# Side-chain substitutions in a minibinder against a secreted protein

The target was a secreted protein, or possibly one domain of it. Its site comprised a helical stretch and neighbouring loops, addressed by a 76-residue minibinder mainly through two helices. All complexes were computer models, and the binding outcomes drawn from them were predictions rather than measurements.

Target sequence: MTSAAERPLLFLDVDGPLIPFGTSPDHPQAAATGAPTPADQGNPLLERLDPGIGPRLLALGCDLVWATTWMEKANEVVAPRIGLPNLPVADWPDTAADAGPDPRGLHWKTRRLVEWAAGRPFIWVDDEISSMDRLWVAAQHPGPSLLHRVEPARGLTDADLSAITDWLDLVTPR

Starting binder sequence: HIPTRRVRLINAETGRIVDSSITEAAYDILRELFVAEVTREDGLLVITLTPETPEEKELLRNYLDWPEAEERRAAQ

Structure prediction before any mutation:
């Protein structure tokens, strides 16, 4: 009732972690070399979604929050394909990503995610996290945080989920 | 509440000196990213950071300048 710590937040990006992109030995620009796509080619990237990842993310025991330029479209399009319910969406202006990175290397999401977290423990899963983001958050956020960069060509892997789980075990003992 | 410690950070490449209060997490990250030599002067922990690559040099300059840049940004 009164002494329970809030569950950690997990800020979840779409492009990279859930929809892998870029060239790797495992995923060479597959869309460019794959079979012809159906007439509904508006978003062939959705075929890259792992339908089983949502339940695995829910099992982490965090309050999941979309932290993506997809914004509410993540709920409309991505969540149902991967087995997530509607999640809260971290708000920012539509043009925030267009400003580009801060010259000092801070990601454009970073300040707003710390504000949104409001002191709660949080994890941020994204492919664009830099060392400056890690240093800045460590200095500015009054609670625990994990800034977990995923390789965009692979997206979230079992190893990533294991690392997140290990961190959660350290900071939220029962 | 996360405890902090007063430290003197020195960029070994440029000679820039910044007194700061940092968390254990920030200290661990700095040791991960840079070659760090730790000494004491009059009870003050002095951390001398040596960046080796161009990326590390830019990162360290940006990090050490961040408090001043934040004050100017907030004042505008």
């Amino acid at each position: 009732m009164t002494s329970a710590a809030e569950r950690p937040l997990l800020f979840l990006d779409v492009d990279g972690p859930l929809i892998p992109f870029g060239t790797s030995p495992d995923h060479p620009q597959a869309a460019a070399t794959g079979a012809p796509t159906p007439a509904d080619q508006g978003n062939p990237l959705l075929e890259r979604l792992d339908p089983g990842i949502g339940p695995r993310l829910l099992a982490l025991g965090c309050d999941l929050v979309w932290a993506t330029t997809w914004m509410e479209k993540a709920n409309e399009v991505v969540a149902p394909r991967i087995g997530l319910p509607n999640l809260p969406v971290a708000d920012w202006p539509d043009t925030a990503a267009d400003a580009g990175p801060d010259p000092r290397g801070l990601h454009w999401k970073t300040r707003r995610l710390v504000e949104w977290a409001a002191g709660r423990p949080f994890i941020w899963v994204d492919d664009e996290i830099s060392s400056m983001d890690r240093l800045w958050v460590a200095a500015q956020h009054p609670g625990p945080s994990l800034l977990h960069r995923v390789e965009p060509a692979r997206g979230l892997t079992d190893a990533d989920l294991s690392a997140i789980t290990d961190w959660l075990d350290l900071v939220t003992p029962r | 509440h996360i405890p902090t410690r007063r430290v003197r950070l020195i960029n070994a490449e440029t000679g820039r000196i910044v007194d700061s209060s940092i968390t254990e997490a920030a200290y661990d990250i700095l040791r991960e990213l840079f070659v760090a030599e730790v000494t004491r002067e009059d009870g003050l922990l002095v951390i001398t950071l040596t960046p080796e690559t161009p990326e590390e040099k830019e990162l360290l300059r940006n990090y050490l300048d961040w408090p001043e840049a934040e004050e100017r940004r907030a004042a505008q």

On the target, the helical stretch ran from Ser131 to Gln140, bordered by loop residues Gly100 to Arg104, His141 and Pro142. Each candidate was made from and compared with the reference, the best design up to that point.

## 1. Binder positions 13 and 73

With aspartate in place of Glu13 and glutamate in place of Arg73, the candidate was predicted to bind better. Loop position 13 made no steady target contact in either form. In the second helix, Arg73 had lain near the target's like-charged Arg111, whereas Glu73 formed a salt bridge with target Arg104. Exchanging repulsion for attraction plausibly explained the gain, although neither substitution was tested alone. Both were carried forward.

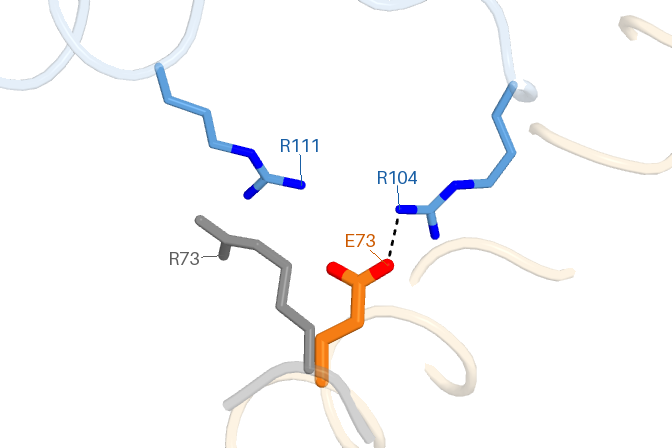
Glutamate in place of Arg73 near target Arg104 and Arg111, with the old side chain gray, the new one orange and target residues blue. Dashes in these pictures mark polar contacts in a single prediction; the text goes by what most predictions agree on, which may be fewer bonds.

## 2. Binder position 70

Valine in place of Glu70 was predicted to boost binding greatly. This second-helix position lost its salt bridge with target Arg111, and the valine had no steady partner. However, the binder's Glu68 took over the bridge and gained hydrogen bonds with target Trp136 and Gln140, while binder Leu59 left target Leu135. The benefit therefore seemed indirect, arising from a rearranged interface. This candidate became the reference.

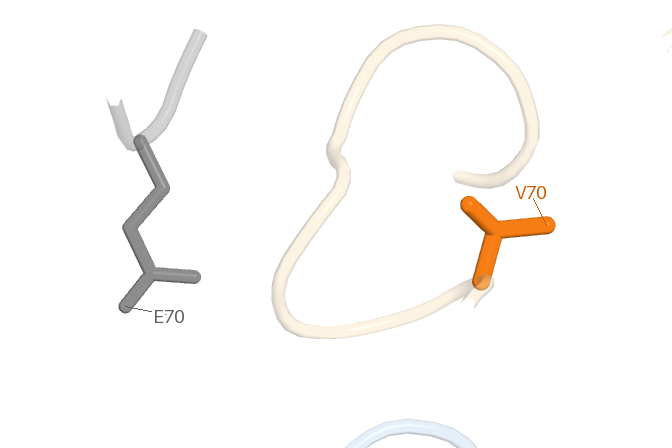
Valine in place of Glu70, with the old binder laid onto the new pose and no target residue near enough to draw.

## 3. Binder positions 62 and 69

Aspartate in place of Asn62, together with glutamate in place of Ala69, was predicted to diminish binding sharply. In the reference's second helix, Asn62 had grazed target Pro103, Arg104 and Met132, and Ala69 had rested against Trp136. The candidate could not be placed reliably on the target. A larger, charged side chain may have suited the tryptophan surface poorly, but the pair was not separated, and it was discarded.

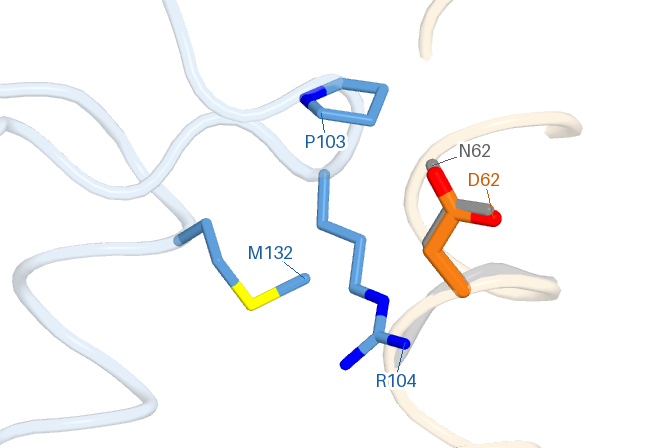
Aspartate in place of Asn62, laid onto the earlier design's pose beside target Pro103, Arg104 and Met132.

## 4. Binder positions 63 and 72

A candidate with arginine in place of Tyr63 and glutamate in place of Arg72 was predicted to bind far worse. Both sat in the second helix, where Tyr63 had covered target Leu135 and Arg72 had lain against Pro142, hydrogen-bonding to the backbone of His141 and Pro142. No dependable binding arrangement emerged. Putting a charge against leucine or removing the hydrogen-bond donor could each have been responsible. The reference stood.

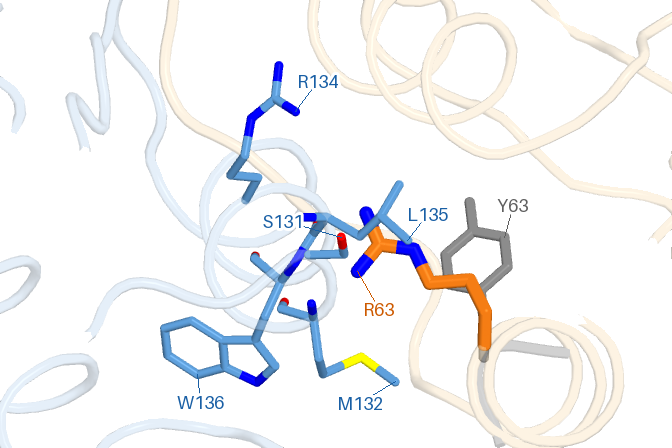
Arginine in place of Tyr63, laid onto the earlier design's pose beside target Ser131, Met132, Arg134, Leu135 and Trp136.

## 5. Binder positions 29 and 50

Valine in place of both Ile29 and Thr50 left predicted binding about the same. In the first helix, Val29 touched target Arg134 and Leu135 just as isoleucine had, suggesting that the extra carbon was dispensable. Position 50, on a strand, engaged the target in neither form. Neither substitution was kept.

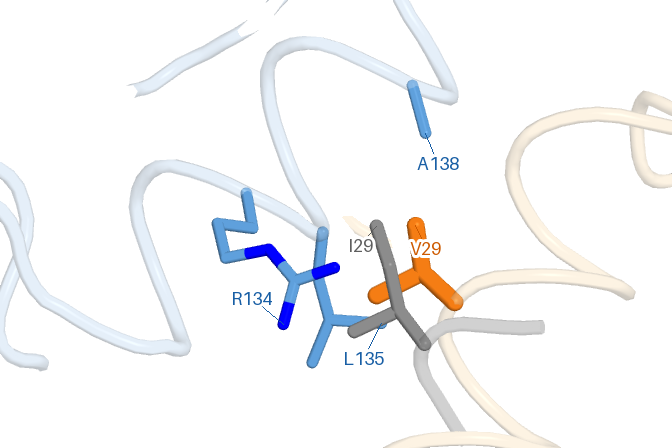
Valine in place of Ile29, with target Arg134, Leu135 and Ala138.

## 6. Binder positions 62 and 67

Aspartate in place of Asn62, now paired with isoleucine in place of Pro67, was predicted to boost binding. Asp62 settled against target Arg104, though without a salt bridge, and position 67 remained without a steady partner. The pose shifted: binder Ile2 reached target Gln140 and His141 while leaving Gly143, binder Ala25 met Ala138, and binder Trp66 withdrew from Arg104 and Leu106.

Replacing proline restored a backbone hydrogen-bond donor and may have altered the second helix, but the gain belonged to the pair. Since aspartate was accepted here, Glu69 became the likelier cause of the loss in candidate 3. Both substitutions entered the reference.

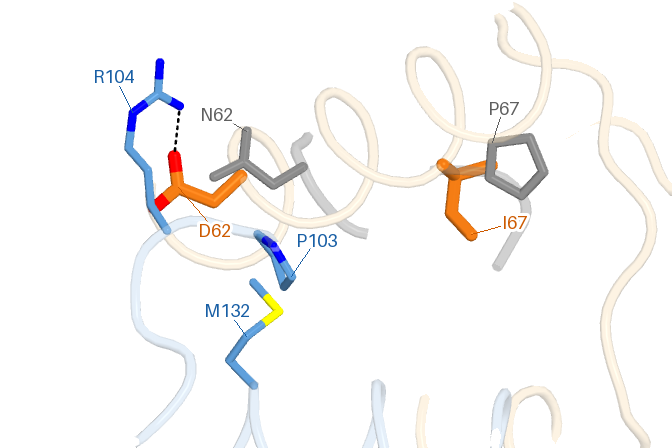
Aspartate in place of Asn62 and isoleucine in place of Pro67, with target Pro103, Arg104 and Met132.

## 7. Binder positions 29 and 62

Predicted binding was essentially unchanged by threonine in place of Ile29 and asparagine in place of Asp62. Thr29, branched like valine, still met target Arg134 and Leu135, and Asn62 still lay against Arg104. Binder Glu32 lost its salt bridge with Arg134, perhaps offset by new contacts of binder Thr23 with Ala139 and Leu59 with Leu135. The charge at position 62 thus appeared inessential. The reference was retained.

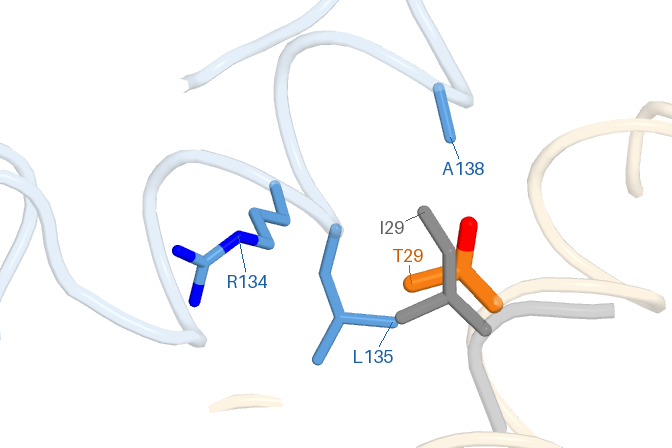
Threonine in place of Ile29, with target Arg134, Leu135 and Ala138.

## 8. Binder positions 59 and 63

Combining glutamine in place of Leu59 with tryptophan in place of Tyr63 gave a candidate predicted to bind much worse. Leu59, in the second helix, had packed against target Ser131 and Met132, which glutamine only brushed. Trp63 kept Leu135 and also reached Met132. Weakened nonpolar packing at 59 or excess bulk at 63 could have accounted for the loss, and neither was adopted.

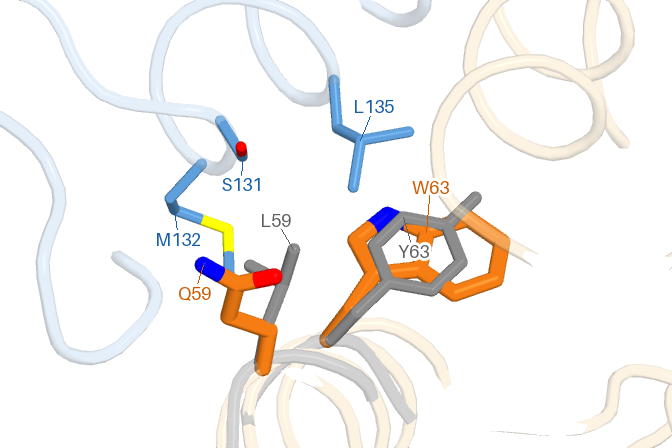
Tryptophan in place of Tyr63 and glutamine in place of Leu59, with target Ser131, Met132 and Leu135.

## 9. Binder positions 26 and 30

Methionine in place of Ala26 and phenylalanine in place of Leu30 were predicted to diminish binding greatly. In the first helix, Ala26 had only skimmed target Leu135 and Ala138, whereas methionine pressed against Ala138 and Ala139. Phe30 stayed on Leu135, which binder Leu59 also reached, while binder Ile2 lost Gln140. These contacts did not explain so large a decline, although the larger side chains may have crowded the helices. The pair was dropped.

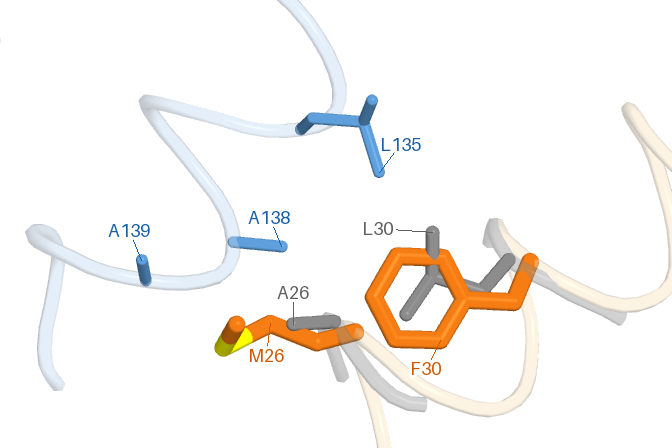
Methionine in place of Ala26 and phenylalanine in place of Leu30, with target Leu135, Ala138 and Ala139.

## 10. Binder positions 23 and 29

With isoleucine in place of Thr23 and methionine in place of Ile29, the binder was predicted to bind worse. Loop residue Thr23 had hydrogen-bonded to the backbone of target Ala138; isoleucine, lacking a hydroxyl, merely packed against Ala138 and Ala139. Met29 kept its partners and added Ala138. Despite new packing elsewhere, binder Ile2 lost Gln140 and His141, and the Glu32 salt bridge disappeared. The missing hydrogen bond was a plausible but unisolated cause. The reference did not change.

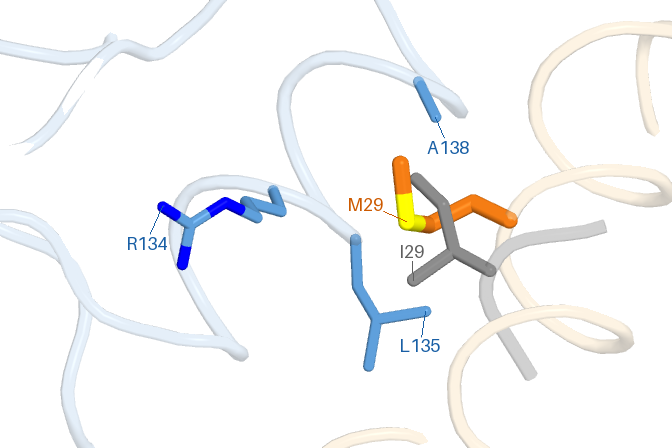
Methionine in place of Ile29, with target Arg134, Leu135 and Ala138.

## 11. Binder position 33

Alanine in place of Leu33 was predicted to diminish binding. From the first helix, leucine had spanned target Ser131 and Leu135, and alanine held neither. The neighbouring Glu32 also lost its bridge to Arg134, although binder Trp66 gained contact with Pro101. This single substitution suggested that position 33 needed enough nonpolar bulk to reach the target helix, and leucine was kept.

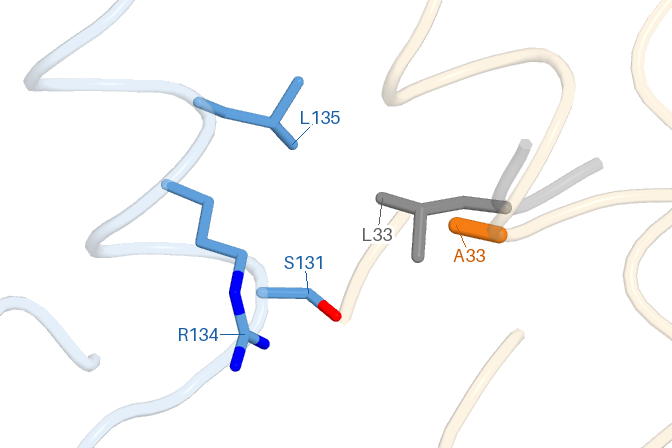
Alanine in place of Leu33, with target Ser131, Arg134 and Leu135.

## 12. Binder positions 32 and 33

When arginine in place of Glu32 accompanied alanine in place of Leu33, the candidate was predicted to bind far worse. The model no longer placed the binder with any certainty. Because alanine alone had cost less, the further loss pointed to Arg32, which probably turned attraction to target Arg134 into repulsion. Both substitutions were rejected.

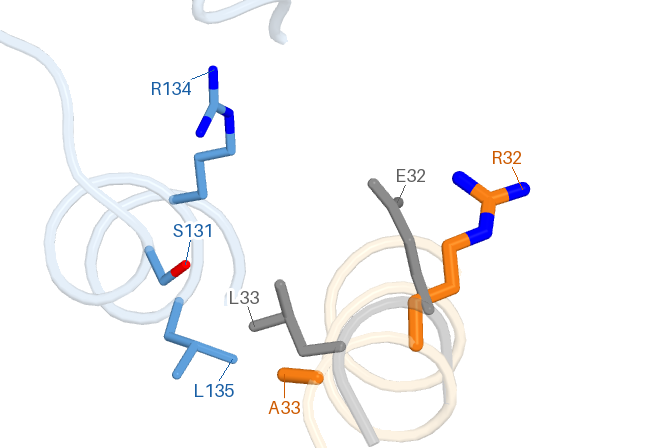
Alanine in place of Leu33 and arginine in place of Glu32, with target Ser131, Arg134 and Leu135.

## 13. Binder positions 2 and 32

Valine in place of Ile2 and phenylalanine in place of Glu32 were together predicted to diminish binding severely. Ile2, in the amino-terminal loop, had lain along target Gln140, His141 and Pro142, and Glu32 had paired with Arg134. Neither replacement maintained a target contact. Valine may have been too short, and phenylalanine offered no charge, but their shares of the loss were unresolved. The reference remained.

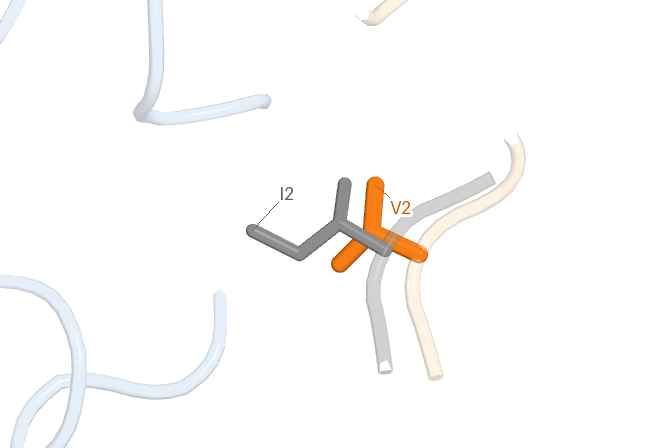
Valine in place of Ile2, with the old binder laid onto the new pose and no target residue near enough to draw.

## 14. Binder positions 30 and 63

The candidate carrying phenylalanine in place of Leu30 and isoleucine in place of Tyr63 was predicted to bind much worse. Both new residues touched target Leu135, and Ile63 added Met132, but binder Leu33 lost Leu135 and binder Trp66 lost Ala139. Packing around Leu135 therefore seemed sensitive to shape as well as hydrophobicity. The pair was set aside.

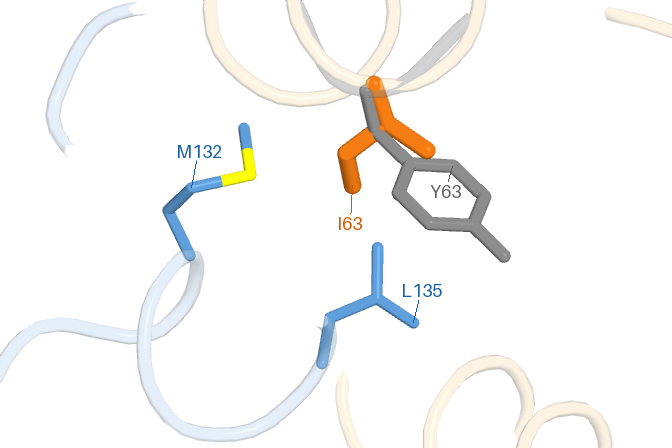
Isoleucine in place of Tyr63, with target Met132 and Leu135.

## 15. Binder position 29

On its own, valine in place of Ile29 was predicted to bind about as well as the reference. It preserved the contacts with target Arg134 and Leu135, while binder Thr23, Ala26 and Leu59 gained Ala139, Ala138 and Leu135, respectively. These additions brought no clear advantage, and isoleucine stayed.

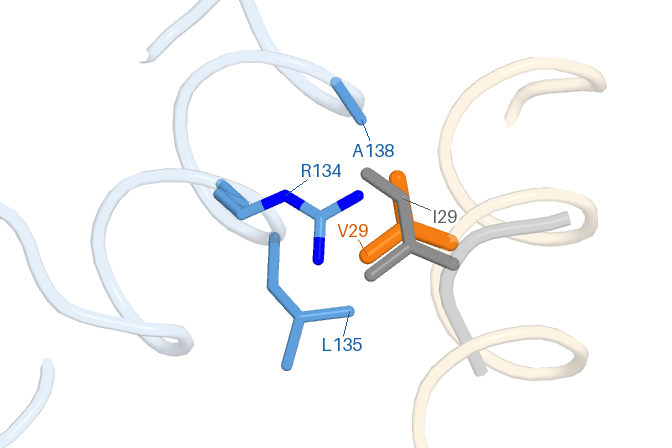
Valine in place of Ile29, with target Arg134, Leu135 and Ala138.

## The resulting design and the target's preferences

Candidate 6 was the best overall and was predicted to bind far better than the starting design, with a confidently modelled interface. It carried Asp13, Asp62, Ile67, Val70 and Glu73.

Final binder sequence: HIPTRRVRLINADTGRIVDSSITEAAYDILRELFVAEVTREDGLLVITLTPETPEEKELLRDYLDWIEAVEREAAQ

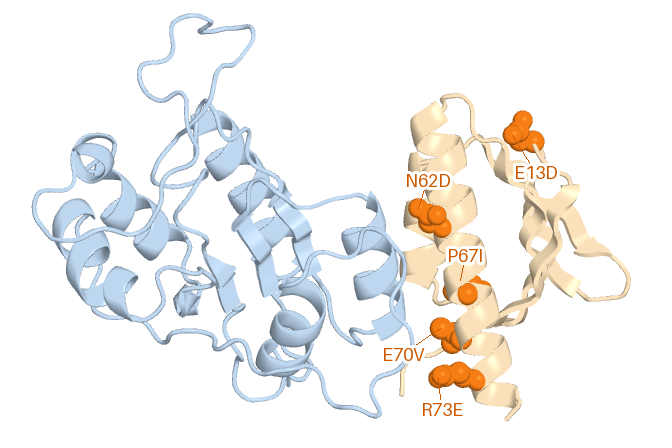
The final complex, with the target pale blue, the binder pale orange and side chains differing from the start as orange spheres.

The predictions favored a close-fitting, largely nonpolar cover for target Ser131, Met132 and Leu135, supplied by binder Leu30, Leu33, Leu59 and Tyr63. Only Leu33 was tested alone, but every candidate altering one of these fared worse. Position 29 accepted isoleucine, valine or threonine. Around this core, the favored design kept Ile2 along target Gln140 to Pro142, the Thr23 hydroxyl at the Ala138 backbone, and acidic Glu32 opposite Arg134.

In the second helix, Trp66 lay against target Asp102, Pro103, Trp136 and Ala139 and hydrogen-bonded to the backbone of Pro101, on which Ala69 and Val70 rested. The predictions favored valine over glutamate at 70 and accepted aspartate or asparagine at 62. The early salt bridges of Glu68 and Glu73 did not persist in the final model. They argued against positive charge facing the target's arginines, truncation of Leu33 and, less certainly, charge at 63 or 69 and extra bulk at 26, 30 or 63.